# Side-chain variants of a minibinder against ribosomal protein bL25

A lone tyrosine, set in a β-strand among many charged and polar residues, marks the site considered here on the large ribosomal subunit protein bL25 from Clostridium. The binder is a 63-residue miniprotein that meets this surface with two helices and their connecting loop. Every structure and every effect on binding described below is computed, and none is measured.

Target sequence: MAEILIATERNEKGKTARKKGFIPGIIYGKDREGQSINFERGKLIAFLKEKGEKSKMNFQLNGENKQGIIKEVGRDAVTSSIIHIDIQEVSALEKVRWTIPIFFEGREQLKKKELYIQVYLTEVEVEGKASDIPNNITLNVGNLELGEEVKVKDLNIGSNIRIFNELENTIAIISSSQNTNKNIEEEDPSEVE

Starting binder: HISEEEALAEIRNLIQLLIRGGFVADDDDFYYAKKRILEFAPYISPEERRRVDRTLDALERAR

Folding the sequences together gives this model.
Amino acid sequence: MAEILIATERNEKGKTARKKGFIPGIIYGKDREGQSINFERGKLIAFLKEKGEKSKMNFQLNGENKQGIIKEVGRDAVTSSIIHIDIQEVSALEKVRWTIPIFFEGREQLKKKELYIQVYLTEVEVEGKASDIPNNITLNVGNLELGEEVKVKDLNIGSNIRIFNELENTIAIISSSQNTNKNIEEEDPSEVE
Amino acid sequence: HISEEEALAEIRNLIQLLIRGGFVADDDDFYYAKKRILEFAPYISPEERRRVDRTLDALERAR
């Protein structure tokens, strides 16, 4: 872990905390009373950009290291600015049910082959020890060929993790070049896609 | 796959956040705590669910 976030106790309304440069939140769990907390805005935003909003979070509160699952990032409906964070505290050994995002790498290799990826699942639901559950699943699809597919059973996330999605469900399929340009939002001007 | 006892503990601890003295309950804290309490509700008995609903209603009126 590159950096540990620091949470502080909050004894004021979230609006006041936001004006002071914090993102207010709550932390709760079966073994602790719920508590209002703050994170420093810039550090929380950087963490969320790096690790994602559906990730495990390690942070320090009252000098103690805590581990939690981000249940939700609250956003203003108009500005999309982060206004609140909802964290369920868990132990490293506690079994948790969580949804893991799937990210795809290799789209540029597919684009050069005039192929594109058709995505059917962007996340999977799992259960396991908090320490065993990865923050995300990254699939490299650049070497796949036309008509090849990736199924849930093809995921390699560990035998200690139960997957709730049907194992035969398709995550993605490689399709023909007829629609490749529509699936790439940033184009290199020197390439036709 | 959470037991009733675990769900009640989670709910109880979230309710304590909402009634803890020392400051006025924040609207966002209330919204998210209530949302999480309701996610635990399917794992408790109908009698306990009604008690939770009455408590939330009372807390909502007191805000």
């Amino acid at each position: 872990m590159a950096e540990i976030l620091i949470a502080t106790e909050r004894n004021e309304k979230g609006k006041t905390a936001r004006k002071k440069g914090f993102i207010p939140g709550i932390i709760y769990g079966k073994d602790r009373e719920g508590q209002s907390i703050n994170f420093e805005r810039g550090k929380l935003i950087a963490f969320l950009k790096e690790k994602g909003e559906k990730s495990k979070m390690n942070f320090q509160l009252n000098g103690e290291n805590k581990q939690g699952i981000i249940k939700e990032v609250g956003r203003d409906a108009v500005t999309s600015s982060i206004i609140h964070i909802d964290i369920q505290e868990v132990s490293a050994l506690e079994k948790v049910r969580w949804t893991i995002p799937i990210f795809f790498e290799g789209r540029e290799q597919l684009k050069k082959k005039e192929l594109y990826i058709q995505v059917y699942l962007t996340e999977v639901e799992v259960e396991g020890k908090a320490s065993d559950i990865p923050n995300n699943i990254t699939l490299n699809v650049g070497n796949l060929e036309l008509g090849e597919e990736v199924k849930v059973k093809d995921l390699n996330i560990g035998s200690n993790i139960r997957i709730f999605n049907e194992l035969e469900n398709t995550i993605a399929i490689i399709s023909s070049s007829q629609n490749t340009n529509k699936n790439i939002e940033e184009e290199d001007p020197s390439e036709v896609e | 796959h959470i037991s009733e006892e675990e769900a009640l503990a989670e709910i109880r601890n979230l309710i304590q956040l909402l009634i803890r003295g020392g400051f006025v309950a924040d609207d966002d804290d209330f919204y998210y705590a209530k949302k999480r309490i309701l996610e635990f509700a399917p794992y408790i008995s109908p009698e306990e669910r009604r008690r939770v609903d009455r408590t939330l209603d009372a807390l909502e009126r007191a805000r």

Each round mutates the baseline, meaning the best binder so far, which at first is the starting sequence.

## The target's Lys30 loop and the charged contacts of helix 2

Round 1 introduces Asn13Asp in helix 1, which is predicted to impair binding severely. Asn13 hydrogen-bonds to the backbone of target Gly29, Lys30 and Arg32, whereas the aspartate variant cannot be placed reliably on the target. Aspartate has nearly the same shape but lacks the amide NH2, so the likely cause is a hydrogen-bond donor giving way to a negative charge.

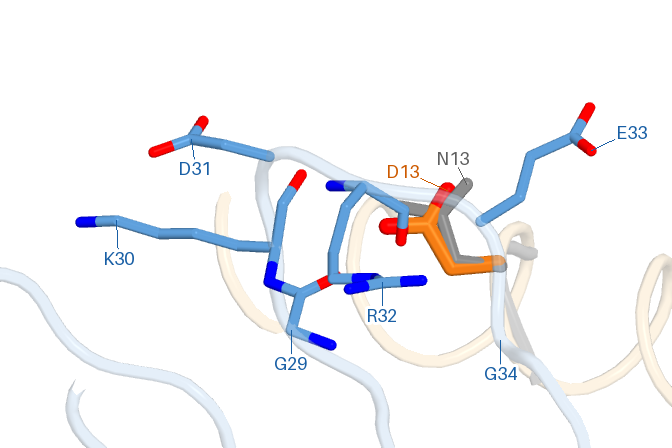
Asn13Asp overlaid on the baseline pose beside target Gly29 to Gly34, with the old side chain gray, the new one orange and target residues blue. Each close-up shows one of several predicted models, with close polar atoms joined by dashes; some don't hold up in repeat predictions, and the text doesn't count them.

Round 2 pairs Glu6Trp in helix 1 with Lys35Arg in helix 2, and predicted binding is essentially unchanged. Trp6 gives up the salt bridge to target Lys30 but lies against that residue and target Glu94, while Arg35 preserves the salt bridge to target Glu72. Binder Val24 also gains contact with target Asn11. Gains and losses may balance, and neither mutation is kept.

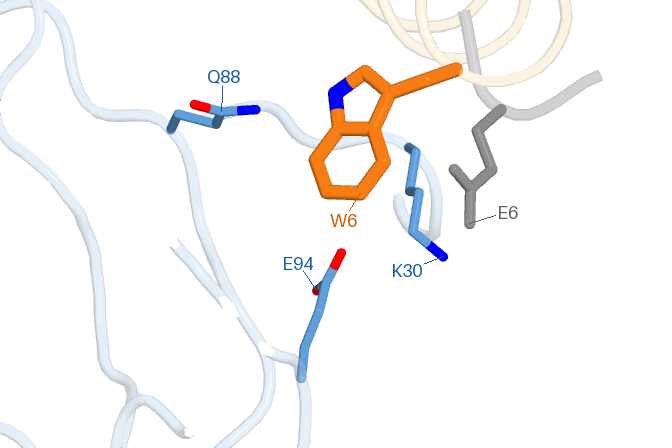
Glu6Trp with target Lys30, Gln88 and Glu94.

With Asp28Ser in round 3, the modelled interaction gets weaker. This helix 2 position still rests on target His84, but its salt bridge to target Arg18 disappears. A short, neutral hydroxyl appears to be a poor substitute for a carboxylate facing arginine, and Asp28 stays.

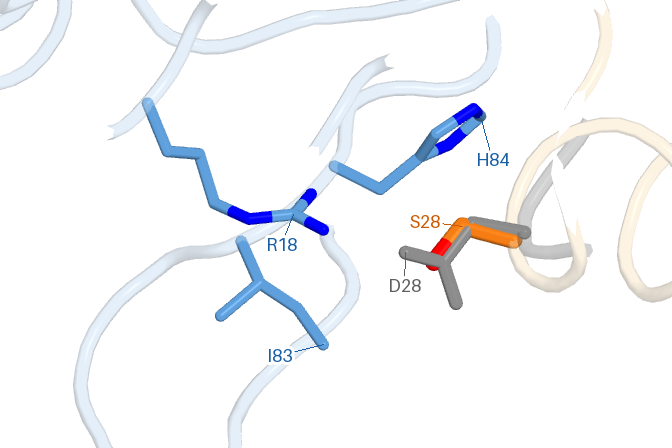
Asp28Ser with target Arg18, Ile83 and His84.

Round 4 tests Asn13Tyr, and the modelled interaction gets much weaker. No dependable pose remains in which to examine new contacts. The asparagine fits closely against target Arg32 and Glu33, and a bulky ring probably can neither occupy that space nor reproduce the amide's hydrogen bonds. The starting design remains the baseline.

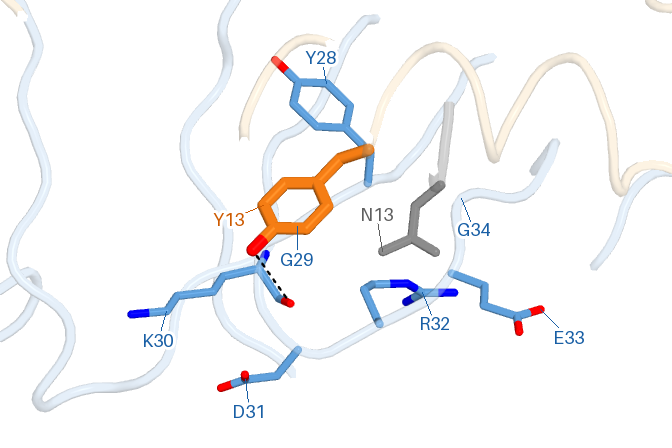
Asn13Tyr beside the target segment from Tyr28 to Gly34.

## Contacts around target Glu33, Lys13 and Tyr28

Round 5 combines Gln16Ile in helix 1 with Val24Pro in the connecting loop, a pair predicted to improve binding. Ile16 leans on target Glu33, as glutamine does. Val24 only grazes target Lys13, whereas Pro24 makes a backbone hydrogen bond to it, and binder Lys35 adds close contact with target Glu72. Proline may stiffen the loop and isoleucine may better cover the glutamate's methylene groups, but their contributions cannot be separated. Both enter the baseline.

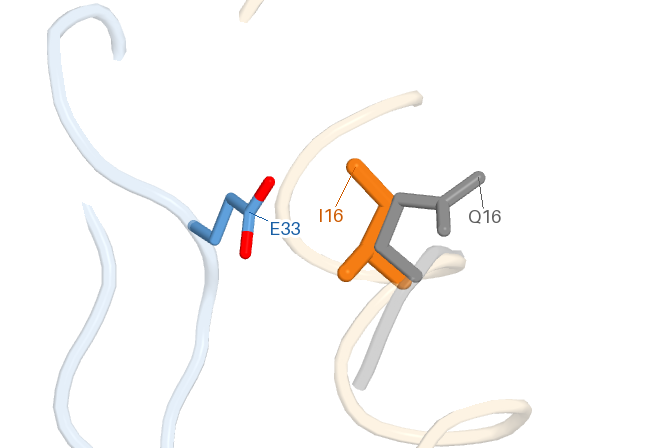
Gln16Ile with target Glu33.

Leu14Trp, the helix 1 mutation of round 6, is predicted to impair binding greatly. Leu14 sits against target Tyr28, and the tryptophan variant has no trustworthy bound arrangement. The indole is plausibly too large for the space between helix and tyrosine, so leucine is retained.

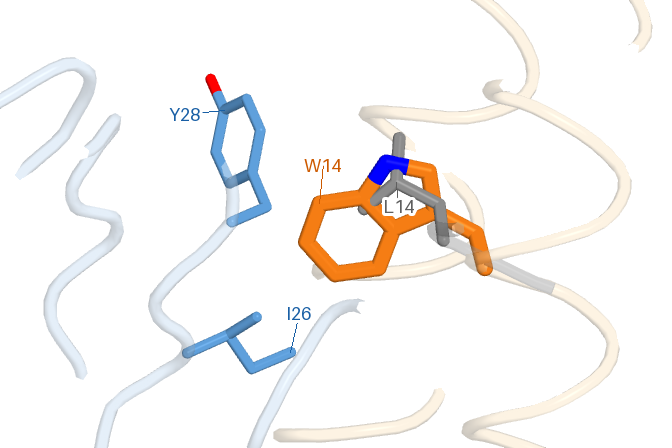
Leu14Trp with target Ile26 and Tyr28.

In round 7, Asp28Thr and Arg36Val in helix 2 together make the modelled interaction far weaker. In the baseline, Asp28 pairs with target Arg18, while Arg36 lies against target Tyr28 and Lys71 and forms salt bridges to target Glu72 and Asp86. The variant yields no reliable pose and is set aside. Both mutations remove a charge and add a β-branched residue, generally less suited to a helix, so either could be responsible.

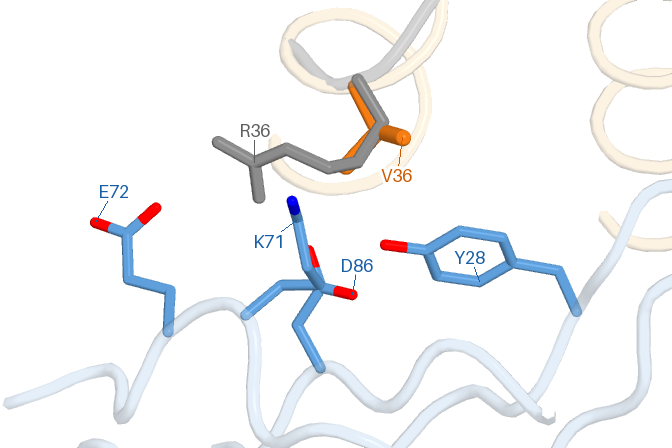
Arg36Val overlaid on the baseline pose, with target Tyr28, Lys71, Glu72 and Asp86.

Round 8 places Glu6Ala and Arg20Phe in helix 1, and the combination is predicted to impair binding sharply. Baseline Glu6 forms a salt bridge with target Lys30, and Arg20 forms one with target Glu33. Neither replacement can pair with a charge, which may explain the result, although the variant's placement is too uncertain to show this or to apportion the loss. The baseline stands.

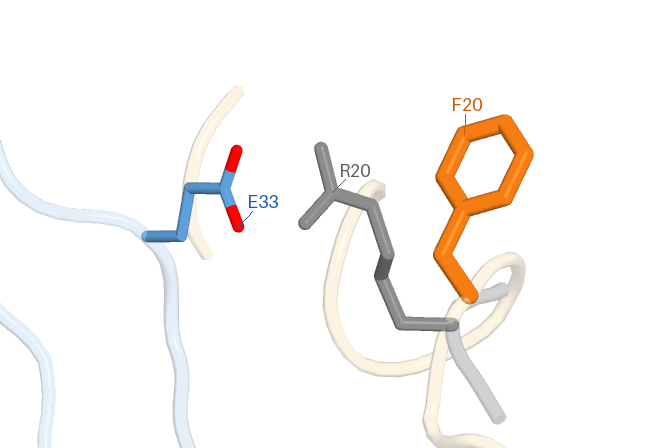
Arg20Phe with target Glu33.

Ala25Met, in round 9, leaves the modelled interaction about as strong as before. Either side chain at this loop position only brushes target Lys13. Binder Pro24 trades its hydrogen bond to that lysine for simple contact, and binder Tyr32 and Lys35 lose packing against target Gly74 and Glu72, respectively. These shifts have no evident net effect, and methionine is not adopted.

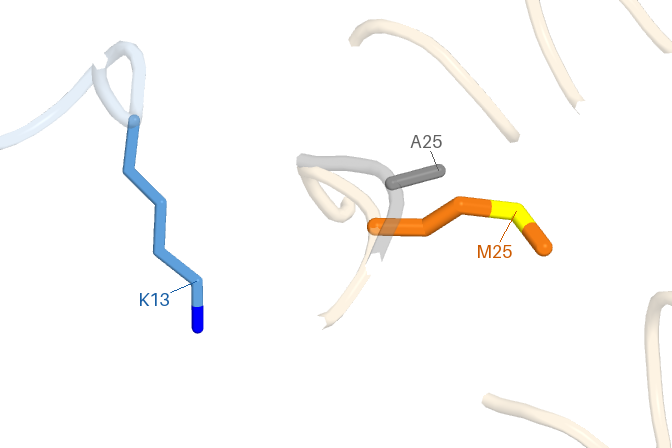
Ala25Met with target Lys13.

Round 10 makes the single mutation Arg36Asn, which is predicted to impair binding. Asn36 hydrogen-bonds to target Tyr28 and Asp86, but the salt bridges to target Glu72 and Asp86 are gone. Elsewhere, binder Glu39 pairs with target Lys71 and binder Phe40 meets target Tyr28, while binder Lys35 loses packing against target Glu72. The new contacts apparently do not make up for arginine's reach and charge, and Arg36 remains.

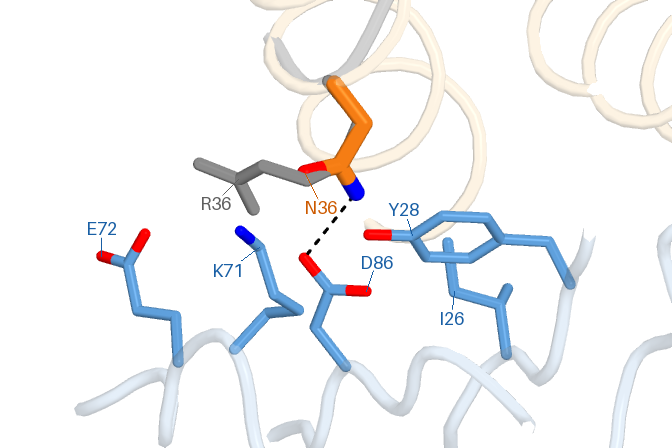
Arg36Asn with target Ile26, Tyr28, Lys71, Glu72 and Asp86.

## The N-terminal part of helix 1

In round 11, Glu10Leu makes the modelled interaction stronger. Glu10 hydrogen-bonds to target Gln88 and to the backbone of target Lys30. Leu10 forgoes those bonds and nestles against target Gly29, Lys30 and Gln88, while binder Glu39 gains a salt bridge to target Lys71. One reading is that leucine fills this space without the cost of stripping water from a carboxylate. The mutation joins the baseline.

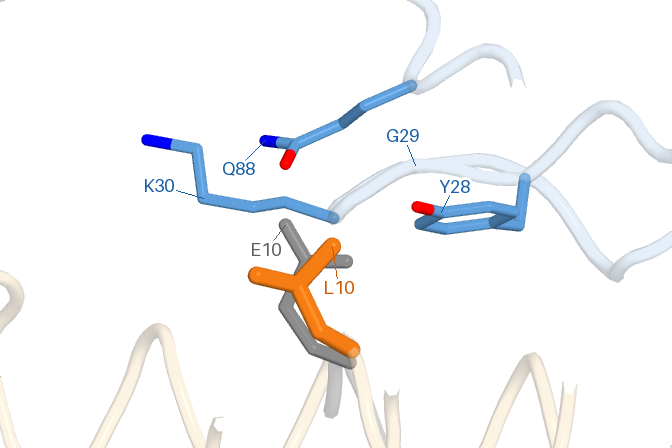
Glu10Leu with target Tyr28, Gly29, Lys30 and Gln88.

Round 12 tests Glu6Gln, with no appreciable change in predicted binding. The salt bridge to target Lys30 is lost, and glutamine makes only glancing contact there. That ion pair therefore seems to contribute little, which points toward Arg20Phe as the costlier mutation in round 8 without establishing it. The baseline keeps Glu6.

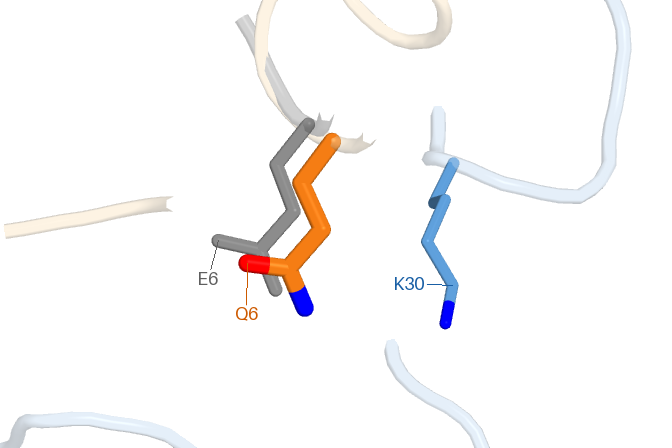
Glu6Gln with target Lys30.

## The connecting loop and the helix faces on either side

Phe23Asn, in round 13, is predicted neither to improve nor to impair binding noticeably. The loop phenylalanine hardly reaches target Ser36, and asparagine has no persistent target contact. The position appears peripheral to the interface, and the mutation is not carried forward.

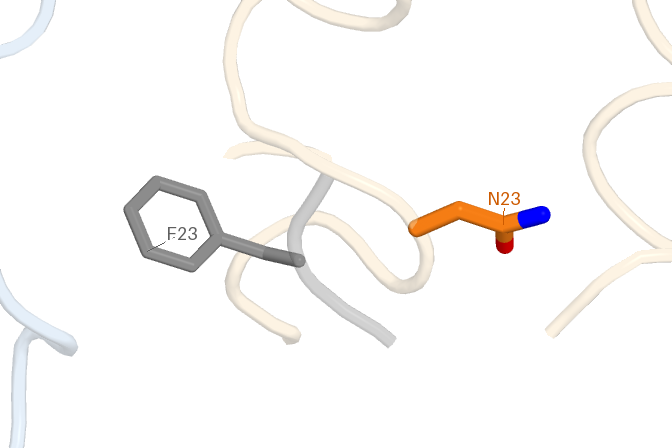
Phe23Asn with the baseline binder overlaid on the variant's pose, and no target residue near enough to draw.

Round 14 joins Asn13Ala in helix 1 to Phe40Met in helix 2, and the modelled interaction gets much weaker. Ala13 keeps contact with target Glu33 and the main-chain hydrogen bond to target Gly34, but loses the bonds to target Gly29, Lys30 and Arg32. Met40 does not maintain phenylalanine's contact with target Tyr28, and binder Glu39 loses its salt bridge to target Lys71. A need for the amide would agree with rounds 1 and 4, though Phe40Met may share the cost. Both are discarded.

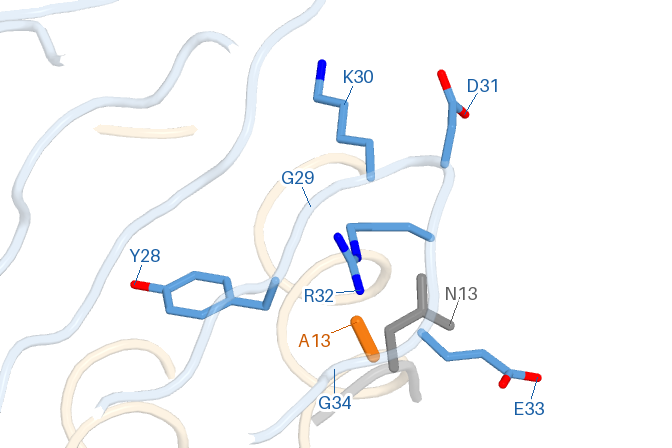
Asn13Ala beside target residues Tyr28 to Gly34.

Arg36His, in round 15, is predicted to impair binding. His36 touches target Tyr28 and hydrogen-bonds to target Asp86, which binder Tyr32 now also contacts, but it forms neither of arginine's salt bridges. As with asparagine, a shorter and largely neutral side chain seems less suited to these acidic target residues, and arginine is kept.

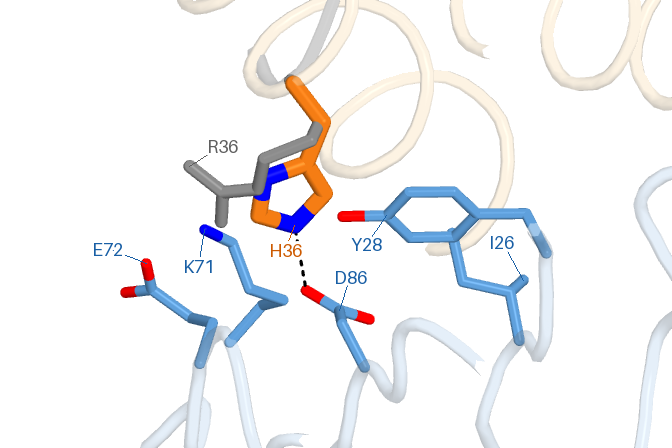
Arg36His with target Ile26, Tyr28, Lys71, Glu72 and Asp86.

## The interface as a whole

The best design carries Glu10Leu, Gln16Ile and Val24Pro. Its complex is predicted with confidence, and its modelled interaction is much stronger than that of the starting binder.

Final binder: HISEEEALALIRNLIILLIRGGFPADDDDFYYAKKRILEFAPYISPEERRRVDRTLDALERAR

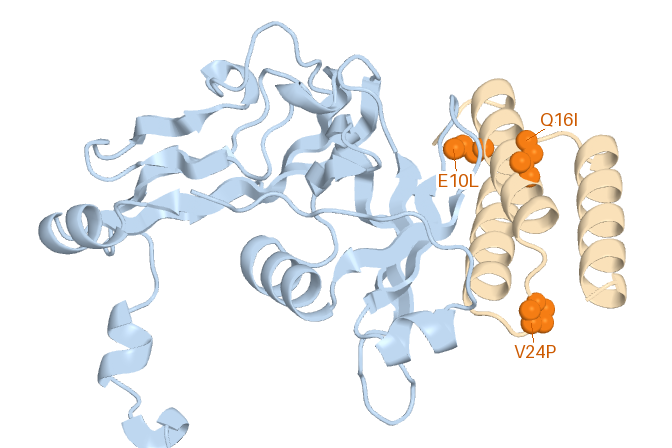
The final complex, with the target pale blue, the binder pale orange and the side chains that differ from the start as orange spheres.

On binder helix 1, the predictions favor asparagine at position 13, where a compact amide can bond to the backbone of the target's Gly29 to Arg32 loop. Around it they favor medium-sized aliphatic residues: leucine at 10 against target Gly29, Lys30 and Gln88, and leucine at 14 against target Tyr28. Binder Ile16 and loop Pro24 are supported as a pair, while the case for keeping binder Arg20 and Phe40 rests on double mutations.

On helix 2, the predictions favor complementary charge, with aspartate at 28 facing target Arg18 and arginine at 36 spanning target Glu72 and Asp86. Binder Leu17, Asp29 and Tyr32 also line the modelled interface but are untested, whereas binder positions 6, 23, 25 and 35 each accept some substitution with little predicted effect. The changes to avoid, by these predictions, are replacing the amide at 13, crowding position 14 with a large ring, and putting shorter, neutral side chains at 28 or 36.